The bacterial protein GrpE poses a mixed chemical problem at this site. A long nonpolar surface of leucine, methionine and aromatic side chains runs across its helices and adjoining strands, interspersed with charged residues. A binder has to cover that surface while accommodating both acids and bases.

Target sequence: MSNEEIDNTEVEDLEPEVEITEDPTALLEDARNKADEHWNELLRAKAEMENLRRRQARDLENAHKHALDKFVAELLPIYDSMEFGMNAATGEEASLETVRDGLEMTMKMFLSSISKFGLEQVNPENEAFDPELHQAMAMQEVEGVEPNQVITVAQKGYQFNGRLLRPAMVVVSQ

Starting minibinder, 78 residues: MLTESTKEARELLELFGKAFVAEIKILKKKGASKEELEEFKKEFRDFMESLVIKLNQYSDKVDFEYIAEKFLEKVKNI

In silico complex, binder last:
Amino acid sequence: MSNEEIDNTEVEDLEPEVEITEDPTALLEDARNKADEHWNELLRAKAEMENLRRRQARDLENAHKHALDKFVAELLPIYDSMEFGMNAATGEEASLETVRDGLEMTMKMFLSSISKFGLEQVNPENEAFDPELHQAMAMQEVEGVEPNQVITVAQKGYQFNGRLLRPAMVVVSQ
Amino acid sequence: MLTESTKEARELLELFGKAFVAEIKILKKKGASKEELEEFKKEFRDFMESLVIKLNQYSDKVDFEYIAEKFLEKVKNI
Repeated sequence: MSNEEIDNTEVEDLEPEVEITEDPTALLEDARNKADEHWNELLRAKAEMENLRRRQARDLENAHKHALDKFVAELLPIYDSMEFGMNAATGEEASLETVRDGLEMTMKMFLSSISKFGLEQVNPENEAFDPELHQAMAMQEVEGVEPNQVITVAQKGYQFNGRLLRPAMVVVSQ
Repeated sequence: MLTESTKEARELLELFGKAFVAEIKILKKKGASKEELEEFKKEFRDFMESLVIKLNQYSDKVDFEYIAEKFLEKVKNI
């Protein structure tokens, strides 16, 4: 055999006695081969993890871009509604009621659209004050109103998928 | 570097700002009461603030708050 593997770590042959269950030299070589195999498996797994991490980073970046594109596309009908209303409102026959109705419809469309993207408005008019969602900016005594009720919402709050981004700024009864 | 979508988002925010300012001015010319104008100004503020909040979740490369404040200031003077 011309290709005697040149692993000449071959030690002088020891002739084991009969009844020896395992040859120490063979056990060592098997352990070394298994260690090499596990090392190669580790390197392969490491490379696969690195490729997965790179793909995940790319996918996340693309997901953010696509989410922004989708959000922008949802805003277009709202802008079209405003543009239609503005064109109609500059007509000589447009009434105040027509302009008011157009703006109200546009605002309804917008609130519906942002809700689709997980953004929920916190507008607690005439609700009990909730320190988890609201921030009192003033207290006011109001006849006929129970204490700790939201009288006025000075600035609406927002949640994103259950996480409070901004509390509602409110005036609370005392 | 701004992405194409980020540039479109900035442009849409400016278009909404311009449109709302124009519509509130038209409401005033058509005889809307002082209370009605203040209600629409409040709704405009809510619209722009919620839009900015959402846009900021996608990009920190554009100062969307500065753009929105520009139009909110214009509306104050109507």

Binder helix 1 runs along the target from Leu68 past Tyr79 and Met82 to Ala89. Helix 2 returns across target Leu103, Phe110 and Phe71, and also meets the strand residues Tyr158 and Phe160. Each variant is made from, and compared with, the working design, meaning the best one so far. All structures here are computed, so every effect on binding is a prediction rather than a measurement.

The first variant changes glutamate 8 to arginine and lysine 61 to glutamate, and is predicted to strengthen binding. On helix 1, Glu8 places a negative charge near target Asp69, whereas Arg8 forms a salt bridge with it. Binder loop position 61 has no stable contact in either form, so turning repulsion into attraction is the likelier cause, although it is not tested alone. Both replacements enter the working design.

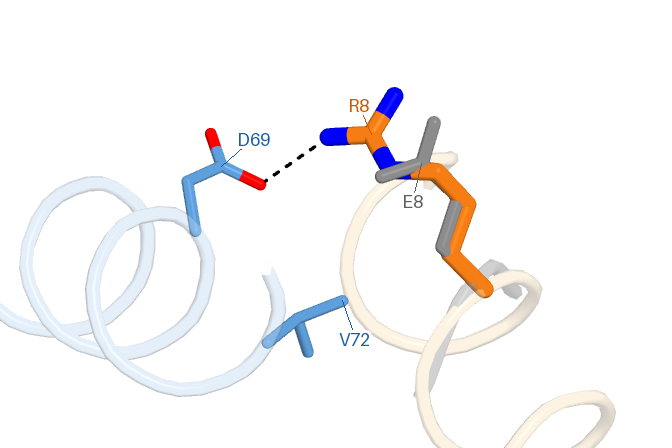
Glutamate 8 to arginine, with the old side chain in gray, the new one in orange, and target Asp69 and Val72 in blue. Here and below, any dashes link polar atoms that lie close in one sampled model; only those that persist from model to model count as bonds in the text.

Changing phenylalanine 16 to asparagine, aspartate 46 to histidine and serine 59 to methionine is expected to reduce affinity sharply. The variant cannot be placed reliably on the target. In the working design, Phe16 lies against target Leu75, Ile78, Tyr79 and Met82, Asp46 pairs with target Lys156, and loop residue Ser59 makes no lasting contact. Losing an aromatic anchor and a charge pair together plausibly explains the result.

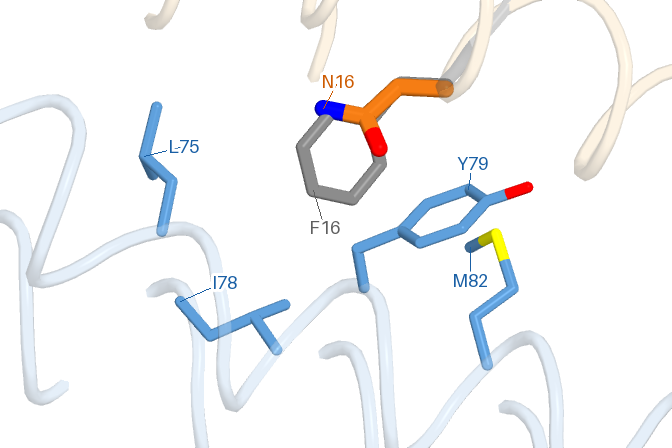
Phenylalanine 16 to asparagine, overlaid on the earlier pose beside target Leu75, Ile78, Tyr79 and Met82.

Two helix 2 replacements, glutamate 43 to proline and tyrosine 58 to isoleucine, are predicted to weaken binding. Pro43 rests on target Met107, which Glu43 only grazes, and Ile58 retains the tyrosine's contacts with target Ala67, Leu68 and Phe71. These contacts do not explain the loss. Proline lacks a backbone amide hydrogen and may distort the helix, which could account for contacts shifting around the loop between the binder's helices.

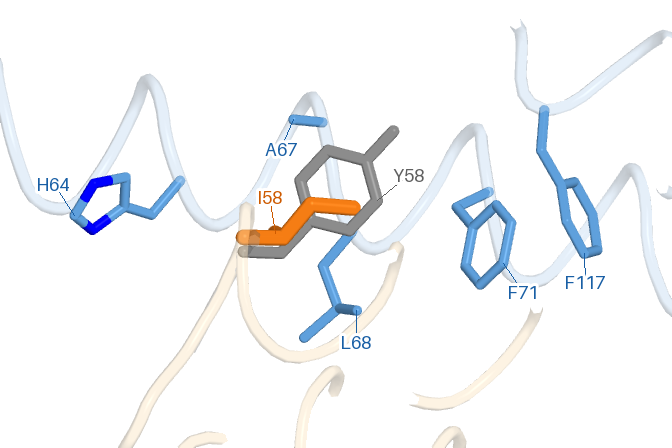
Tyrosine 58 to isoleucine near target Ala67, Leu68 and Phe71.

A variant combining alanine 19 to glutamine with glutamate 49 to lysine is expected to reduce affinity. Gln19 keeps the contact with target Met82 and adds Tyr79. On helix 2, however, Glu49's salt bridge with target Arg166 gives way to two neighboring positive charges, which probably outweighs the extra packing.

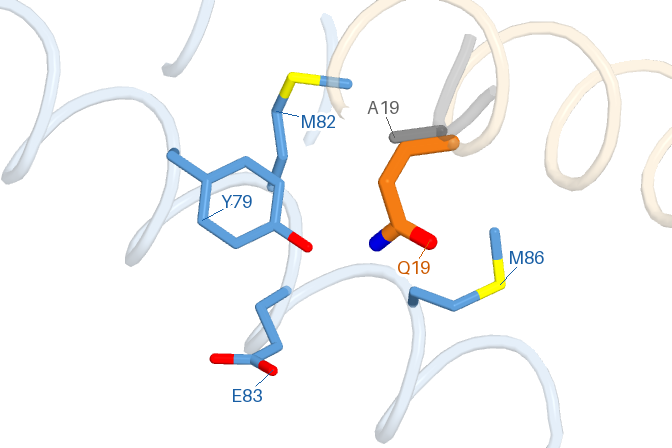
Alanine 19 to glutamine among target Tyr79, Met82, Glu83 and Met86.

Together, glutamate 23 to lysine and serine 50 to alanine are predicted to weaken binding. On helix 1, Lys23 reaches beyond target Met86 to Val99 and Leu103, bringing a positive charge near nonpolar side chains. On helix 2, Ala50 still touches target Phe110 and Tyr158 but loses the serine's hydrogen bond to the latter. Either change could contribute.

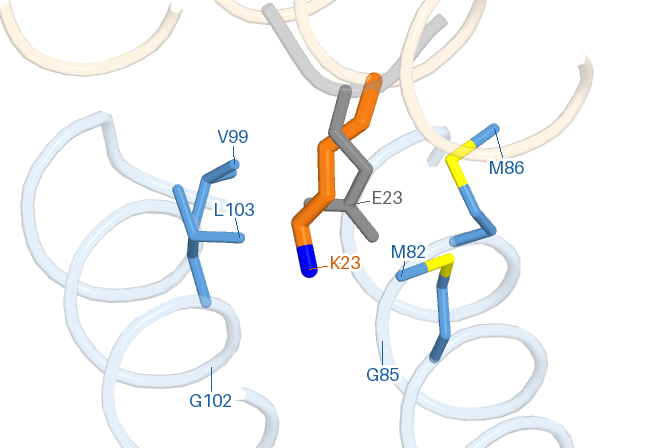
Glutamate 23 to lysine beside target Met86, Val99 and Leu103.

On its own, glutamate 23 to isoleucine is expected to leave affinity about the same. Ile23 adds target Met82 to the existing Met86 contact, but binder Phe20 loses target Met107 and binder Ile26 loses target Val99. The gain and losses may cancel, and the working design keeps Glu23.

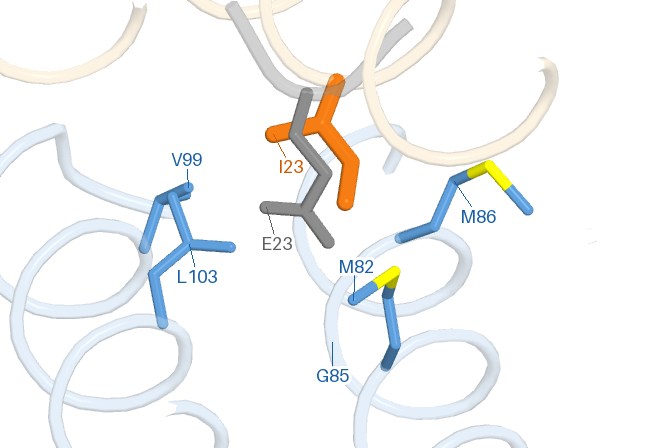
Glutamate 23 to isoleucine with target Met82, Met86, Val99 and Leu103.

The next variant changes arginine 8 to histidine, leucine 15 to valine, alanine 19 to tyrosine and glycine 31 to leucine, and is predicted to weaken binding greatly. No dependable bound arrangement emerges, leaving only the old contacts as a guide. Histidine, being mostly neutral, would give up the salt bridge to target Asp69, valine may fall short of target Tyr79, and tyrosine may crowd target Met82. Binder Gly31 only skims target Leu96, but its flexibility may help the loop turn.

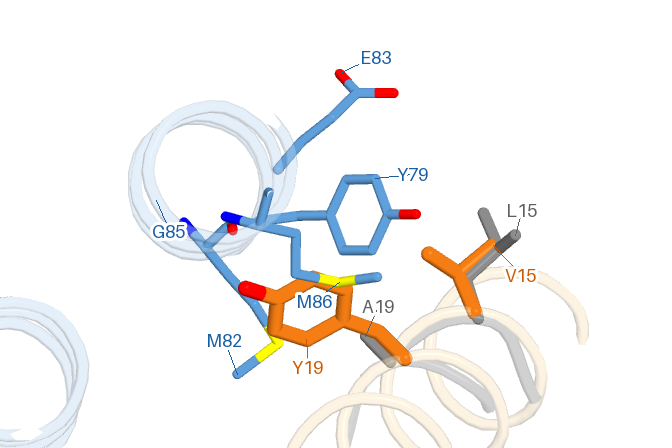
Alanine 19 to tyrosine and leucine 15 to valine, superimposed on the earlier pose near target Tyr79, Met82 and Met86.

Leucine 15 to tryptophan, aspartate 46 to threonine and tyrosine 58 to valine are jointly expected to reduce affinity severely. The modeled complex is too uncertain to assign new contacts. Threonine cannot keep the salt bridge to target Lys156, tryptophan needs more room against target Tyr79, and valine offers less surface to target Ala67, Leu68 and Phe71. Their individual effects cannot be separated.

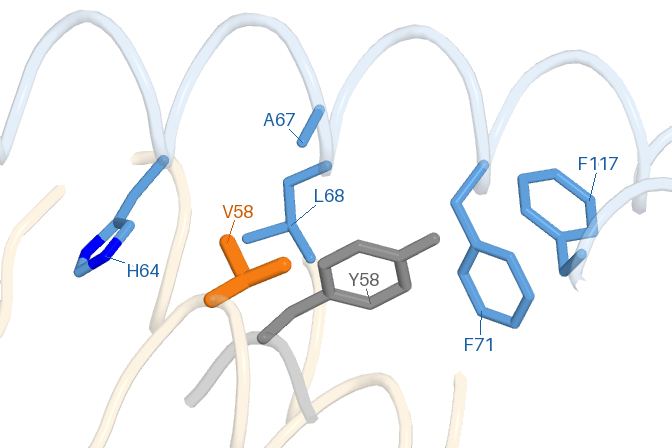
Tyrosine 58 to valine alongside target Ala67, Leu68 and Phe71.

A single replacement in helix 2, lysine 54 to leucine, is expected to enhance affinity. Lys54 lies against target Phe71 and Phe117 and hydrogen bonds to the Phe117 backbone. Leu54 gives up that bond, keeps both rings as partners and adds target Ile114, Leu119 and Phe160. This nonpolar pocket appears to suit leucine, which fills it without the cost of taking a charge out of water. Leu54 joins the working design.

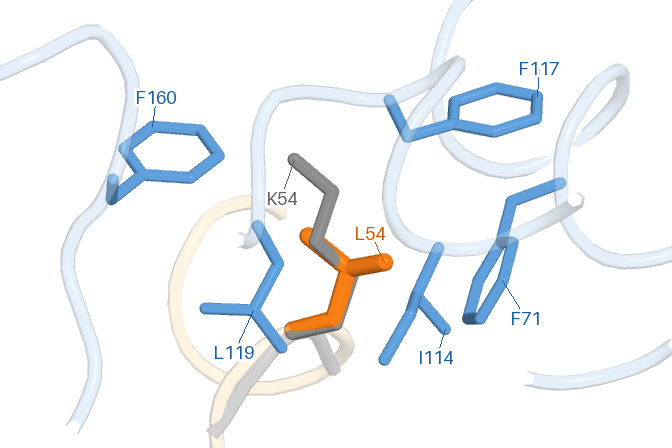
Lysine 54 to leucine amid target Phe71, Ile114, Phe117, Leu119 and Phe160.

On the same helix, changing leucine 51 to glutamate and tyrosine 58 to glutamine is predicted to weaken binding markedly. The variant has no trustworthy placement on the target. Binder Leu51 ordinarily sits among target Phe71, Leu75 and Phe110, where a carboxylate would probably be costly to bury. Glutamine may also cover target Ala67 and Leu68 less well than the tyrosine ring does.

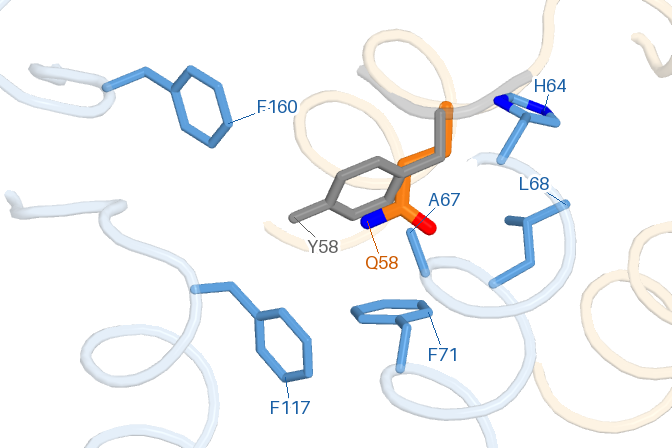
Tyrosine 58 to glutamine near target His64, Ala67, Leu68 and Phe71.

A variant with phenylalanine 16 to threonine, aspartate 46 to tryptophan, leucine 51 to phenylalanine and isoleucine 53 to tyrosine is expected to reduce affinity greatly. Thr16 retains only target Met82, losing Leu75, Ile78 and Tyr79. Trp46 spreads over a patch including target Met107, Phe110 and Tyr158 but forfeits the Lys156 salt bridge. Phe51 loses target Phe110, while Tyr53 trades target Tyr158 for Phe160 and Leu165. The new aromatic contacts apparently cannot make up for those removed.

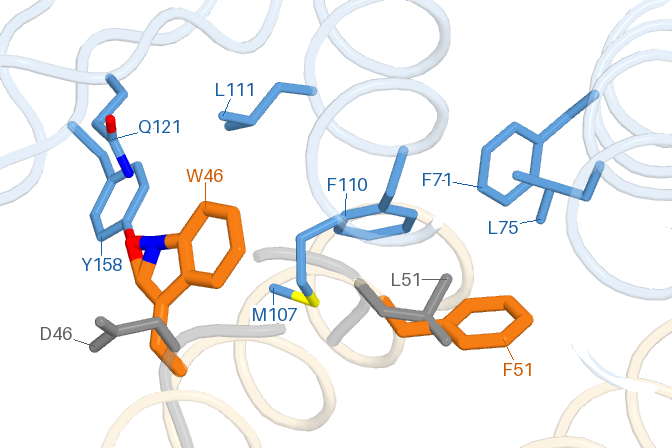
Aspartate 46 to tryptophan and leucine 51 to phenylalanine with target Phe71, Leu75, Met107, Phe110 and Tyr158.

Combining leucine 15 to methionine, alanine 19 to valine, glutamate 23 to aspartate and leucine 55 to valine is predicted to weaken binding by a wide margin. Met15 and Val55 keep target Tyr79 and Phe71, respectively, Val19 gains Tyr79, and position 23 remains only loosely engaged. Elsewhere, binder Leu12 loses target Leu76 and binder Leu51 loses target Leu75. These modest shifts hardly explain so large an effect, though valine's low helix propensity may contribute.

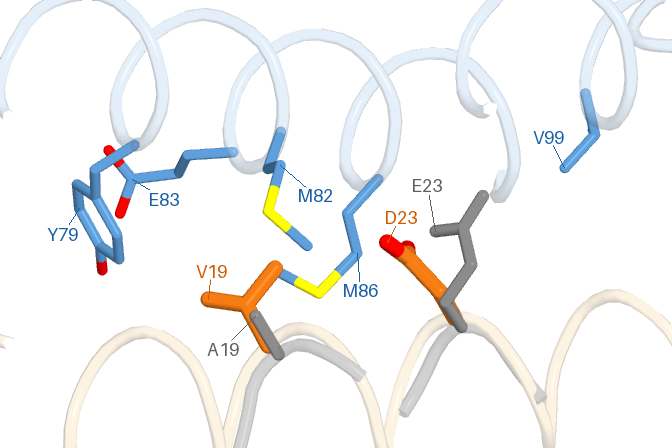
Alanine 19 to valine and glutamate 23 to aspartate beside target Tyr79, Met82 and Met86.

Glutamate 23 to isoleucine, arginine 45 to lysine, glutamate 49 to aspartate and leucine 55 to methionine are together expected to enhance affinity. Ile23 turns glancing contacts into packing against target Met82, Met86 and Leu103. Asp49 preserves the salt bridge to target Arg166, although Lys45 now brings a positive charge near that arginine, and Met55 stays on target Phe71. Since Ile23 alone made little difference earlier, any benefit from it may depend on its companions or on Leu54. All four replacements are carried forward.

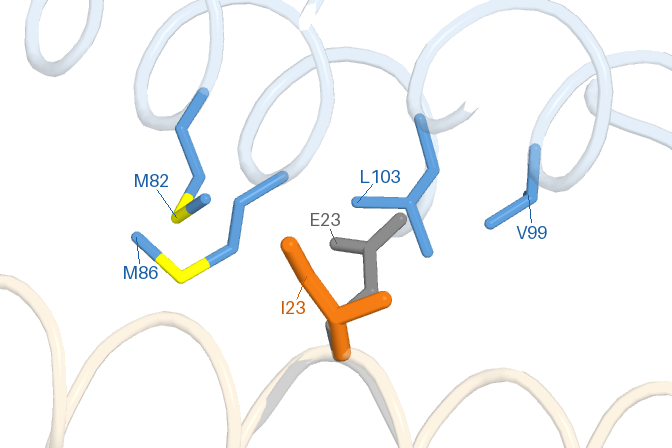
Glutamate 23 to isoleucine among target Met82, Met86, Val99 and Leu103.

Changing alanine 19 to isoleucine, serine 50 to glycine and glutamine 57 to isoleucine is predicted to strengthen binding. Where Ala19 meets only target Met82, Ile19 also reaches Tyr79, Glu83 and Met86. Gly50 loses the hydrogen bond to target Tyr158, and Ile57 remains on target Phe160. Broader packing at position 19 is a plausible contributor, but it is not isolated, and glutamine, tyrosine and valine there all occurred in less favorable variants. The working design takes all three replacements.

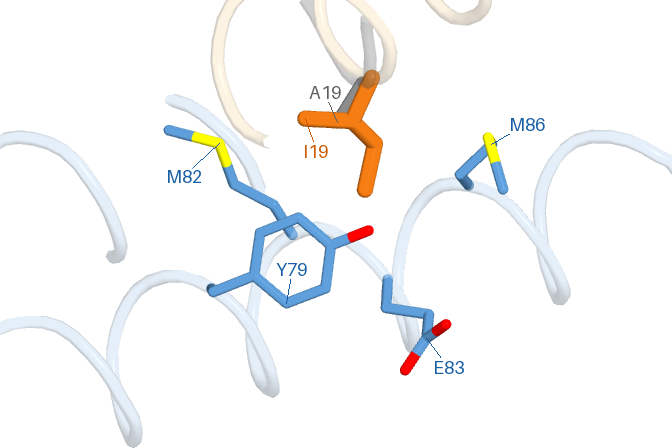
Alanine 19 to isoleucine facing target Tyr79, Met82, Glu83 and Met86.

With threonine 3 to glutamate, threonine 6 to alanine, leucine 27 to alanine and isoleucine 57 to glutamine, predicted binding is essentially unchanged. Glu3 and Gln57 keep target Lys65 and Phe160, respectively, and position 6 still only brushes target Leu68. Ala27 largely withdraws from target Leu96 and Val99, but binder Lys30 and Phe40 gain contact with Leu96, perhaps compensating. The variant is not adopted.

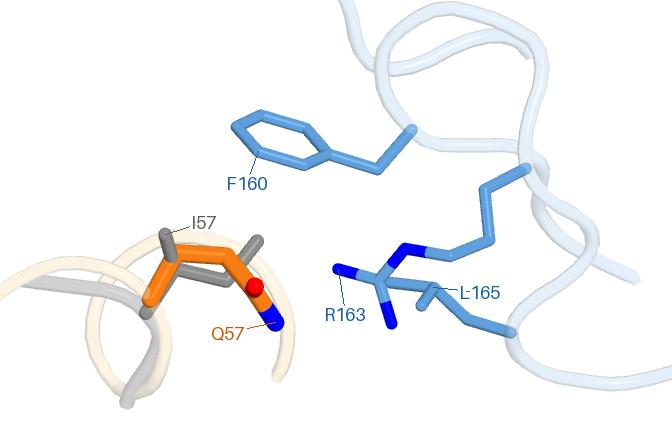
Isoleucine 57 to glutamine near target Phe160, Arg163 and Leu165.

A variant carrying leucine 15 to tyrosine, leucine 27 to alanine and aspartate 46 to valine is expected to reduce affinity steeply. Val46 touches target Met107 but loses the Lys156 salt bridge and a backbone hydrogen bond with Tyr158. Tyr15 stays on target Tyr79, while neighboring Ile19 loses both that residue and target Glu83. Ala27 again retreats from target Leu96 and Val99, but it was tolerated in the preceding variant, so positions 46 and 15 are the likelier causes.

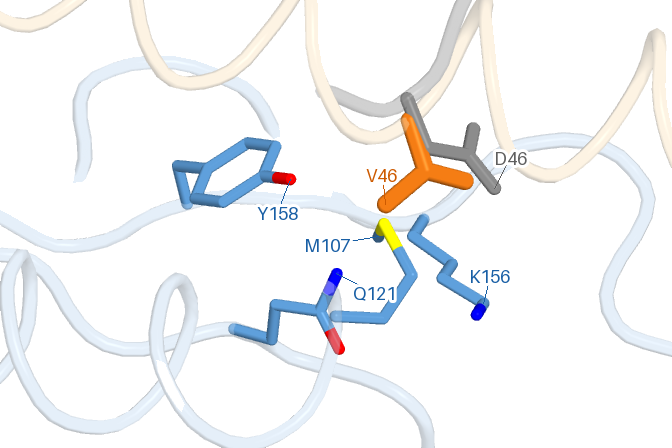
Aspartate 46 to valine with target Met107, Gln121, Lys156 and Tyr158.

The best design overall carries Arg8, Ile19, Ile23, Lys45, Asp49, Gly50, Leu54, Met55, Ile57 and Glu61, a set predicted to strengthen binding greatly relative to the start.

Final sequence: MLTESTKRARELLELFGKIFVAIIKILKKKGASKEELEEFKKEFKDFMDGLVILMNIYSDEVDFEYIAEKFLEKVKNI

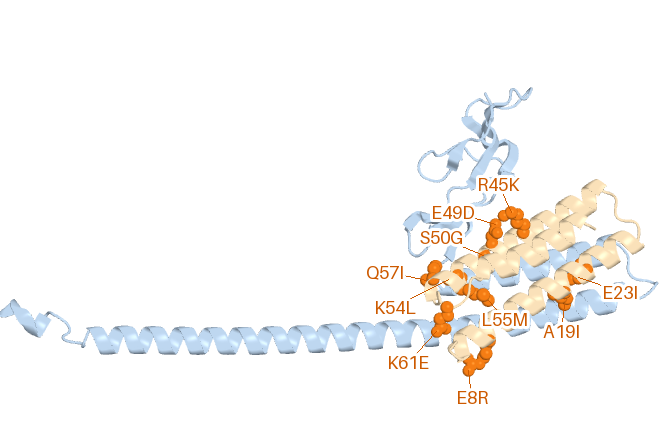
The final complex, with the target in pale blue, the binder in pale orange and side chains that differ from the start as orange spheres.

The predictions favor a binder with a continuous nonpolar face across both helices. On helix 1, Leu12, Leu15, Phe16, Ile19, Phe20 and Ile23 cover the target from Val72 to Met86. On helix 2, Phe47 and Leu51 meet target Phe110, Tyr58 covers target Ala67 and Leu68, and Leu54 fills the pocket around target Phe71 and Phe117. Leu54 is the only gain traced to a single replacement. Around this face, the favored charges complement the target: binder Arg8 for Asp69, binder Asp46 for Lys156, and either acid at binder position 49 for Arg166. Binder positions 3, 6, 27 and 57 appear more tolerant.

The predictions disfavor variants with a small polar residue at binder position 16, an acid at 51, a positive charge at 49 or a proline within helix 2. Every variant that replaces Leu15 or Asp46 is also expected to reduce affinity greatly. Although these warnings all come from combined replacements, they suggest keeping the aromatic anchor and the salt bridges while fitting aliphatic side chains to the target's nonpolar pockets.